The target was a cyanobacterial sulfurtransferase of the TusA family, and the starting design was a helical minibinder of 76 residues.

Target sequence: MSASDVTSDSSNVQMDLRGTPCPINFVRTKLRLEQMQPGSLLEVWLDPGEPIEQVPDSLTMEGYRIEAIEDRSGFFAVKVRC

Starting binder sequence: SKKERLKSLVSKKTLKSLLRVAYRYHNGSEEALREQAKYVFSVVMEEYFGDPEPDEELEEYLEDILEEFIEEVENQ

The site was mostly helical. It combined the target's nonpolar P23, I24, F26, V27, L31 and M61 with the charged or polar R28, K30, R32, E34, Q35, E50, S58 and E62, plus C22 in a loop. The binder faced it with helices 2 and 3.

Each step mutated the template, meaning the best binder up to that point. All structures and outcomes were computed, and none was confirmed by experiment.

## Step 1: Position 47

The mutation was E to D at position 47, in helix 3. The glutamate had rested against the target's L31, formed a salt bridge with R32 and hydrogen-bonded to Q35. The variant behaved as a compromised binder in the prediction and was dropped. Aspartate kept only the L31 contact, probably because it was too short to reach the polar partners.

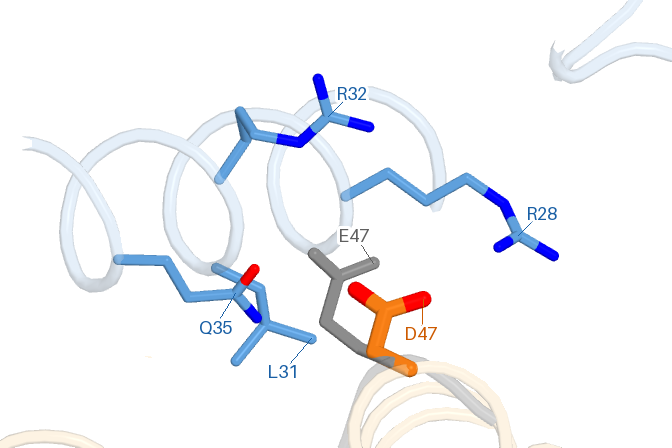
E to D at position 47, with the old side chain in gray, the new one in orange and target R28, L31, R32 and Q35 in blue. The close-ups each come from a single predicted structure, whose polar contacts are dashed; a bond that most other predictions lack is treated as absent in the text.

## Step 2: Position 48

Y to W at position 48 replaced a helix 3 tyrosine that lay against the target's L31 and Q35. Against the template, it was predicted to lose on binding. Tryptophan kept Q35 but left L31, and the binder's E47 stopped packing against Q35. The larger ring may have fitted this corner poorly.

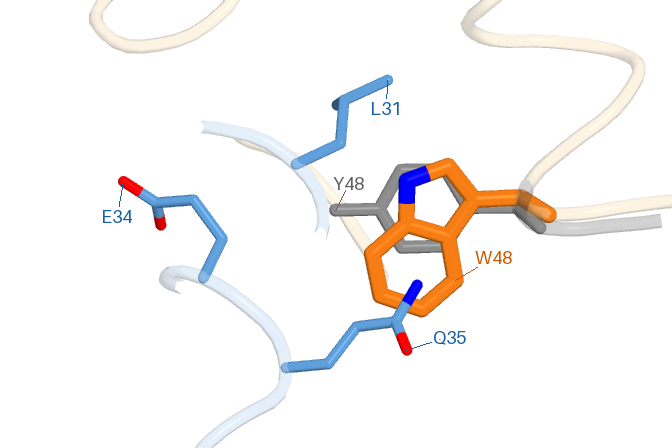
Y to W at position 48, beside target L31, E34 and Q35.

## Step 3: Positions 14 and 39

T to H at position 14, in helix 2, came with Y to F at position 39, in helix 3. The old residues had touched the target's E34 and I24, respectively. Modelled binding was worse than that of the template. Both new residues kept the same partners, so the contacts neither explained the loss nor singled out a mutation.

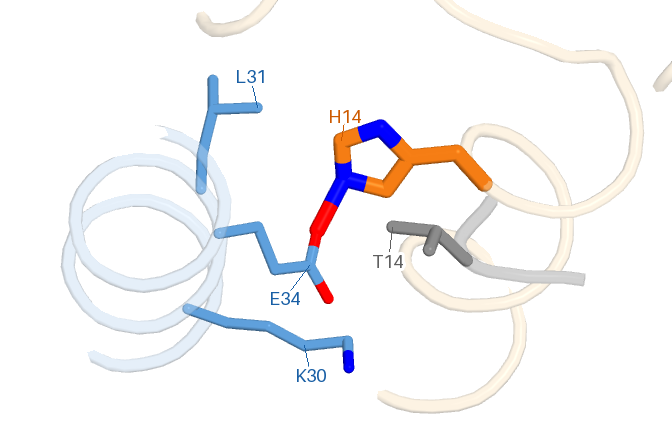
T to H at position 14, near target K30, L31 and E34.

## Step 4: Positions 36 and 70

This step combined Q to M at position 36, in helix 3, with I to L at position 70, in helix 4. The glutamine had grazed the target's P23, while the isoleucine had no lasting target contact. The pair was computed to destabilize binding. Methionine settled against P23 and leucine stayed off the interface, but the binder's Y25 lost its hydrogen bond and packing with the target's E50. That loss may have outweighed the gain, though either mutation could have caused it.

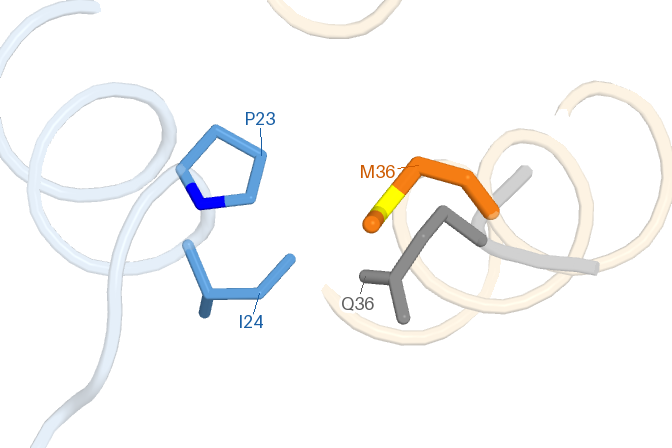
Q to M at position 36, with target P23 and I24.

## Step 5: Position 39

Y to L at position 39 exchanged the ring lying on the target's I24 for a smaller, branched side chain. The variant roughly matched the template in predicted binding and was not adopted. Leucine also met I24, suggesting that this contact did not require an aromatic ring.

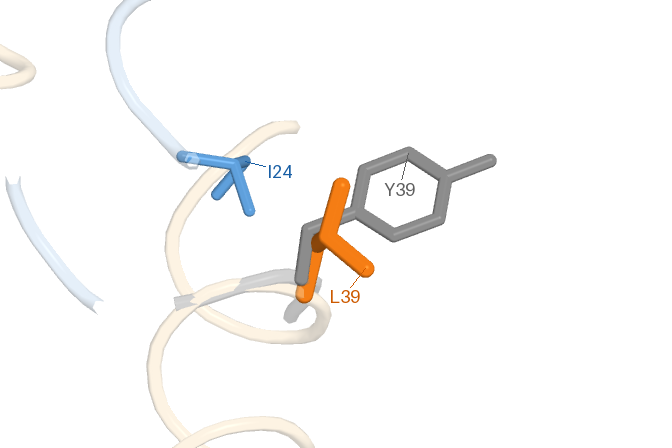
Y to L at position 39, next to target I24.

## Step 6: Position 25

The mutation was Y to N at position 25, in helix 2. The tyrosine had nestled among the target's C22, P23, E50 and Q54 and hydrogen-bonded to E50. Relative to the template, the modelled interaction became far weaker. Asparagine merely brushed Q54. It probably lacked both the ring's broad surface and the length to reach E50.

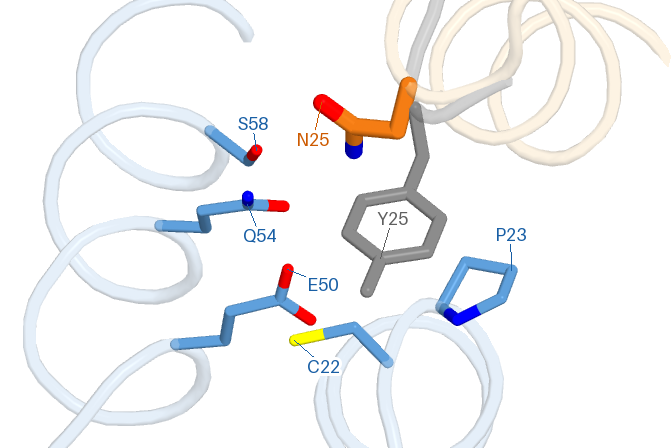
Y to N at position 25, among target C22, P23, E50, Q54 and S58.

## Step 7: Position 18

L to D at position 18 altered a helix 2 residue seated against the target's V27, K30 and L31. In the prediction, the variant behaved as a severely compromised binder. It could not be placed reliably on the target, so its contacts were unknown. A likely cause was the cost of stripping water from a charged group to press it against nonpolar V27 and L31.

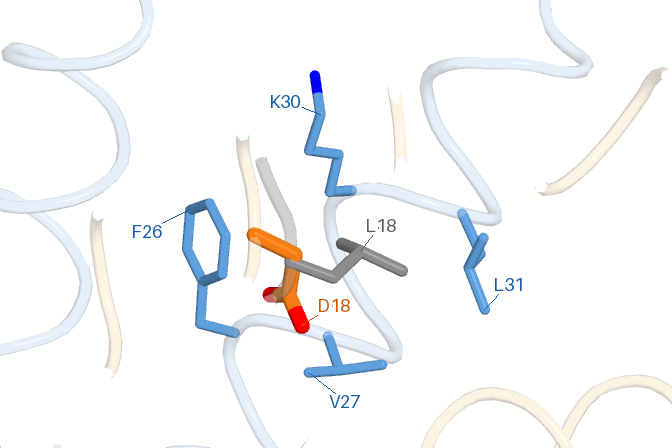
L to D at position 18, overlaid on the template's pose, with target F26, V27, K30 and L31.

## Step 8: Positions 18 and 48

Here L to D at position 18 was paired with Y to L at position 48. The old leucine had contacted the target's V27, K30 and L31, and the tyrosine its L31 and Q35. The pair was expected to lose heavily to the template on binding. Again no dependable binding arrangement emerged. Aspartate alone had already had that effect, so little could be learned about leucine at position 48.

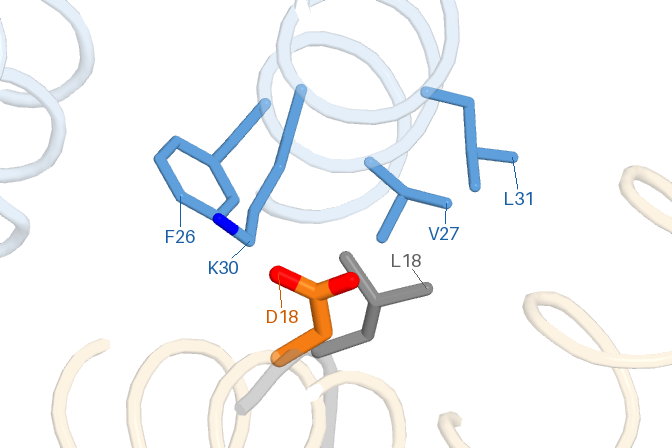
L to D at position 18 in the double variant, superimposed on the template's pose, with target F26, V27, K30 and L31.

## Step 9: Positions 39 and 43

Helix 3 received Y to E at position 39 and V to A at position 43. The tyrosine had leaned on the target's I24, and the valine on its V27 and R28. Predicted binding was better than that of the template, and both mutations were carried forward.

Glutamate still touched I24, while alanine kept only R28. The binder's Q36 and E47 gained packing against the target's P23 and R32, respectively. Smaller side chains may have let the helix settle more snugly, and an added negative charge may have suited the arginine-bearing surface. Neither mutation was tested alone.

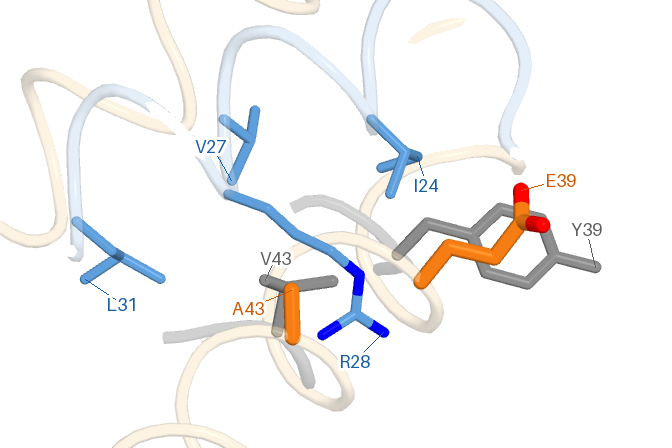
Y to E at position 39 and V to A at position 43, facing target I24, V27, R28 and L31.

## Step 10: Positions 18 and 44

L to E at position 18 accompanied V to F at position 44, in helix 3. Both old residues had touched the target's L31, and the leucine also met V27 and K30. The computed verdict was strongly destabilizing for binding.

Glutamate formed a salt bridge with K30 but gave up V27 and L31, while phenylalanine stayed on L31. The binder shifted and lost the packing gained in step 9. A salt bridge was probably a poor substitute for leucine's nonpolar fit, although the bulky ring may also have contributed.

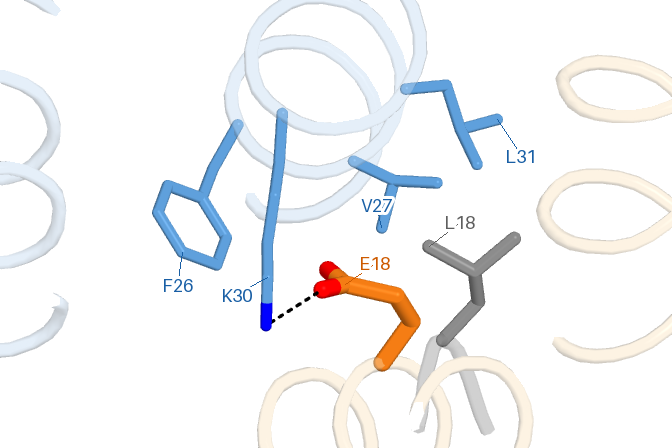
L to E at position 18, with target F26, V27, K30 and L31.

## Step 11: Positions 36 and 46

The mutations were Q to L at position 36 and E to Q at position 46, both in helix 3. The old glutamine had lain against the target's P23 and I24, and the glutamate had formed a salt bridge with its R28. The variant underperformed the template in modelled binding.

Leucine retained only P23, and the new glutamine found no stable partner. The binder's Y25 and A43 also lost packing against the target's E50 and R28, respectively. Removing the charge opposite R28 was a plausible cause, but its effect could not be separated from the leucine's.

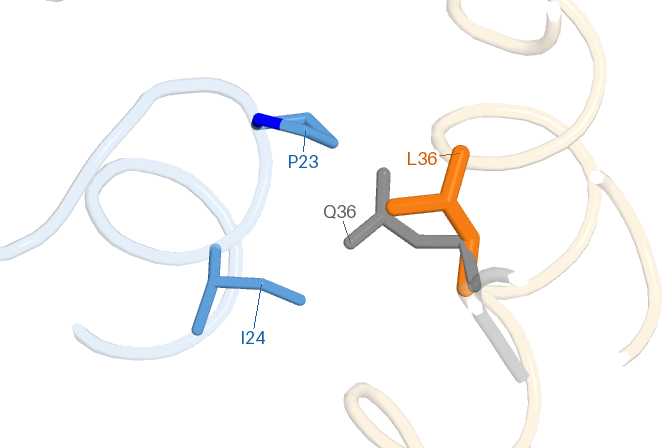
Q to L at position 36, beside target P23 and I24.

## Step 12: Position 2

K to L at position 2 changed a helix 1 residue with no sustained target contact. The predicted interaction became stronger, and this variant became the template. Leucine did not engage the target either, so the contacts offered no explanation. An effect on the binder's own fold or net charge was possible.

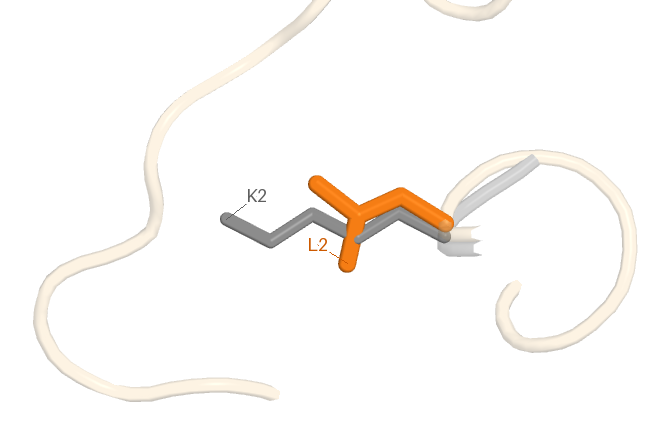
K to L at position 2, with no target residue near enough to be drawn.

## Step 13: Position 36

Q to E at position 36 put a charge on the side chain adjoining the target's P23 and I24. The variant behaved as about equivalent in predicted binding, and the template stood. Glutamate preserved both contacts, presumably because its shape was so close to glutamine's.

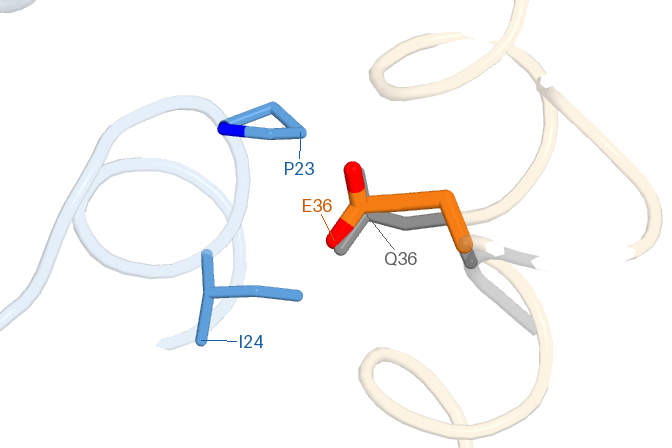
Q to E at position 36, alongside target P23 and I24.

## Step 14: Positions 17 and 60

S to A at position 17, in helix 2, came with E to R at position 60, in helix 4. The serine had only skimmed the target's K30, and the glutamate had no regular target partner. The pair was predicted to win on binding, and both mutations entered the template.

Alanine lightly touched the target's K30 and E62, and arginine remained outside the interface. Nearby, the binder's R20 gained a salt bridge with the target's E62, and binder T14 and V21 regained packing against target E34 and E62, respectively. Binder V21 lost contact with target V27, as did binder Q36 with target I24. Alanine favors helices and may have steadied helix 2, but its contribution was not isolated.

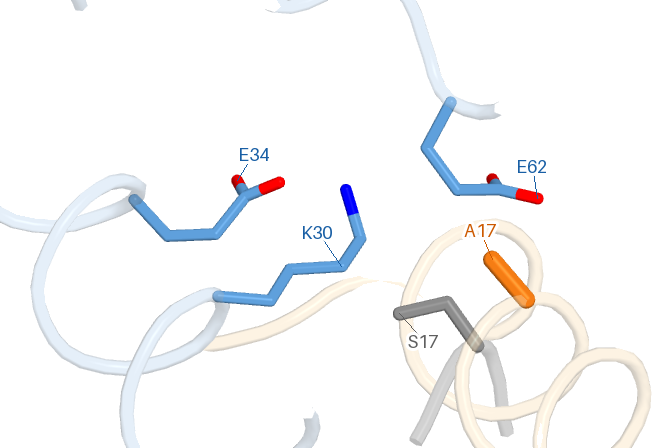
S to A at position 17, near target K30, E34 and E62.

## Step 15: Position 47

E to H at position 47 replaced the glutamate that engaged the target's L31, R32 and Q35. Computed binding was on par with that of the template, which was retained.

Histidine lacked the R32 salt bridge but lay against L31 and Q35, hydrogen-bonding to Q35 and the L31 backbone. The binder's A43 and Y48 lost packing against the target's R28 and Q35, respectively. Taken with step 1, this suggested that the salt bridge was replaceable if the side chain still reached Q35 and made hydrogen bonds.

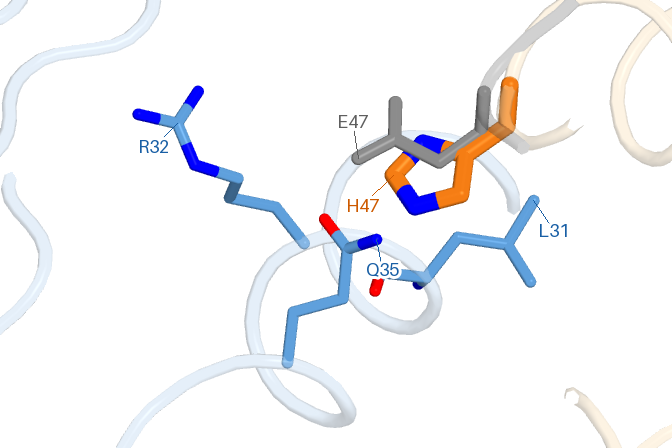
E to H at position 47, with target L31, R32 and Q35.

## Step 16: Positions 19 and 48

This step joined L to F at position 19, in helix 2, with Y to A at position 48. The leucine had no persistent target contact, whereas the tyrosine had covered the target's L31 and Q35. The pair was predicted to destabilize binding greatly.

Phenylalanine stayed off the target, and alanine scarcely reached Q35. The binder's V10 picked up the target's L31. Binder E47 gained a salt bridge with target R28 and exchanged its hydrogen bond to target Q35 for one involving the backbone. These adjustments apparently could not replace the tyrosine ring, though phenylalanine may also have disturbed the fold.

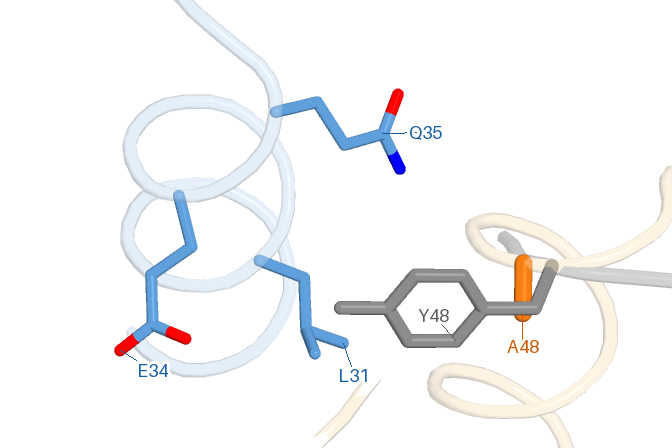
Y to A at position 48, opposite target L31, E34 and Q35.

## Step 17: Position 40

V to I at position 40 enlarged a helix 3 residue resting on the target's V27. The modelled interaction was neither clearly stronger nor weaker, so valine stayed. Isoleucine held the V27 contact, while the binder's Y48 slipped off the target's L31. The extra carbon seemed to be tolerated without benefit.

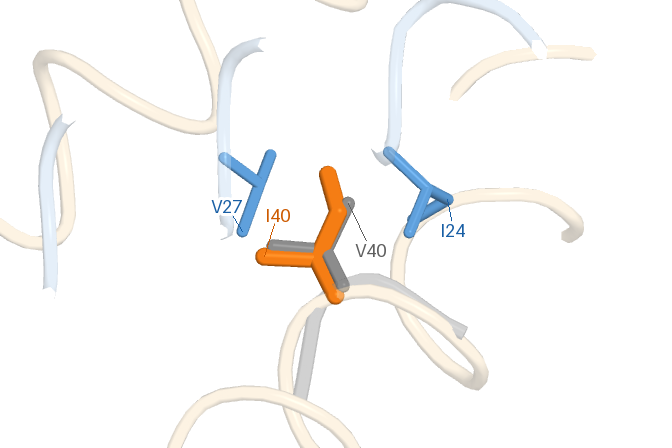
V to I at position 40, next to target I24 and V27.

## The final design and what the target favored

The best design was the template from step 14, with far better predicted binding than the start and a confidently modelled interface. It carried K to L at position 2, S to A at position 17, Y to E at position 39, V to A at position 43 and E to R at position 60.

Final binder sequence: SLKERLKSLVSKKTLKALLRVAYRYHNGSEEALREQAKEVFSAVMEEYFGDPEPDEELERYLEDILEEFIEEVENQ

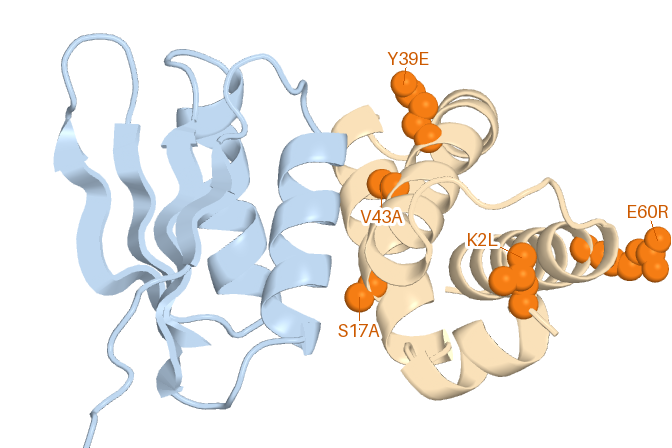
The final complex, with the target in pale blue, the binder in pale orange and side chains that differ from the start as orange spheres.

The predictions favored a nonpolar side chain at binder position 18, where leucine met the target's V27, K30 and L31. They also favored tyrosine at position 25, reaching the target's C22, P23 and E50, and at position 48, over its L31 and Q35. Binder V40 and V44 completed the nonpolar face.

Around that center, position 47 suited a hydrogen-bonding residue able to reach the target's Q35. Binder E46 and R20 supplied charges opposite target R28 and E62, though neither was tested alone. Position 36 accepted glutamine or glutamate, position 40 accepted valine or isoleucine, and position 39 needed no ring. Gains came with smaller side chains at positions 39 and 43 together, and with mutations at or beyond the interface's edge.

The predictions argued most strongly against an acidic residue at position 18 and a short one at position 25. They also disfavored aspartate at 47 and tryptophan at 48. On the weaker evidence of paired mutations, they discouraged alanine at 48, nonpolar residues at 36 and removing the charge at 46.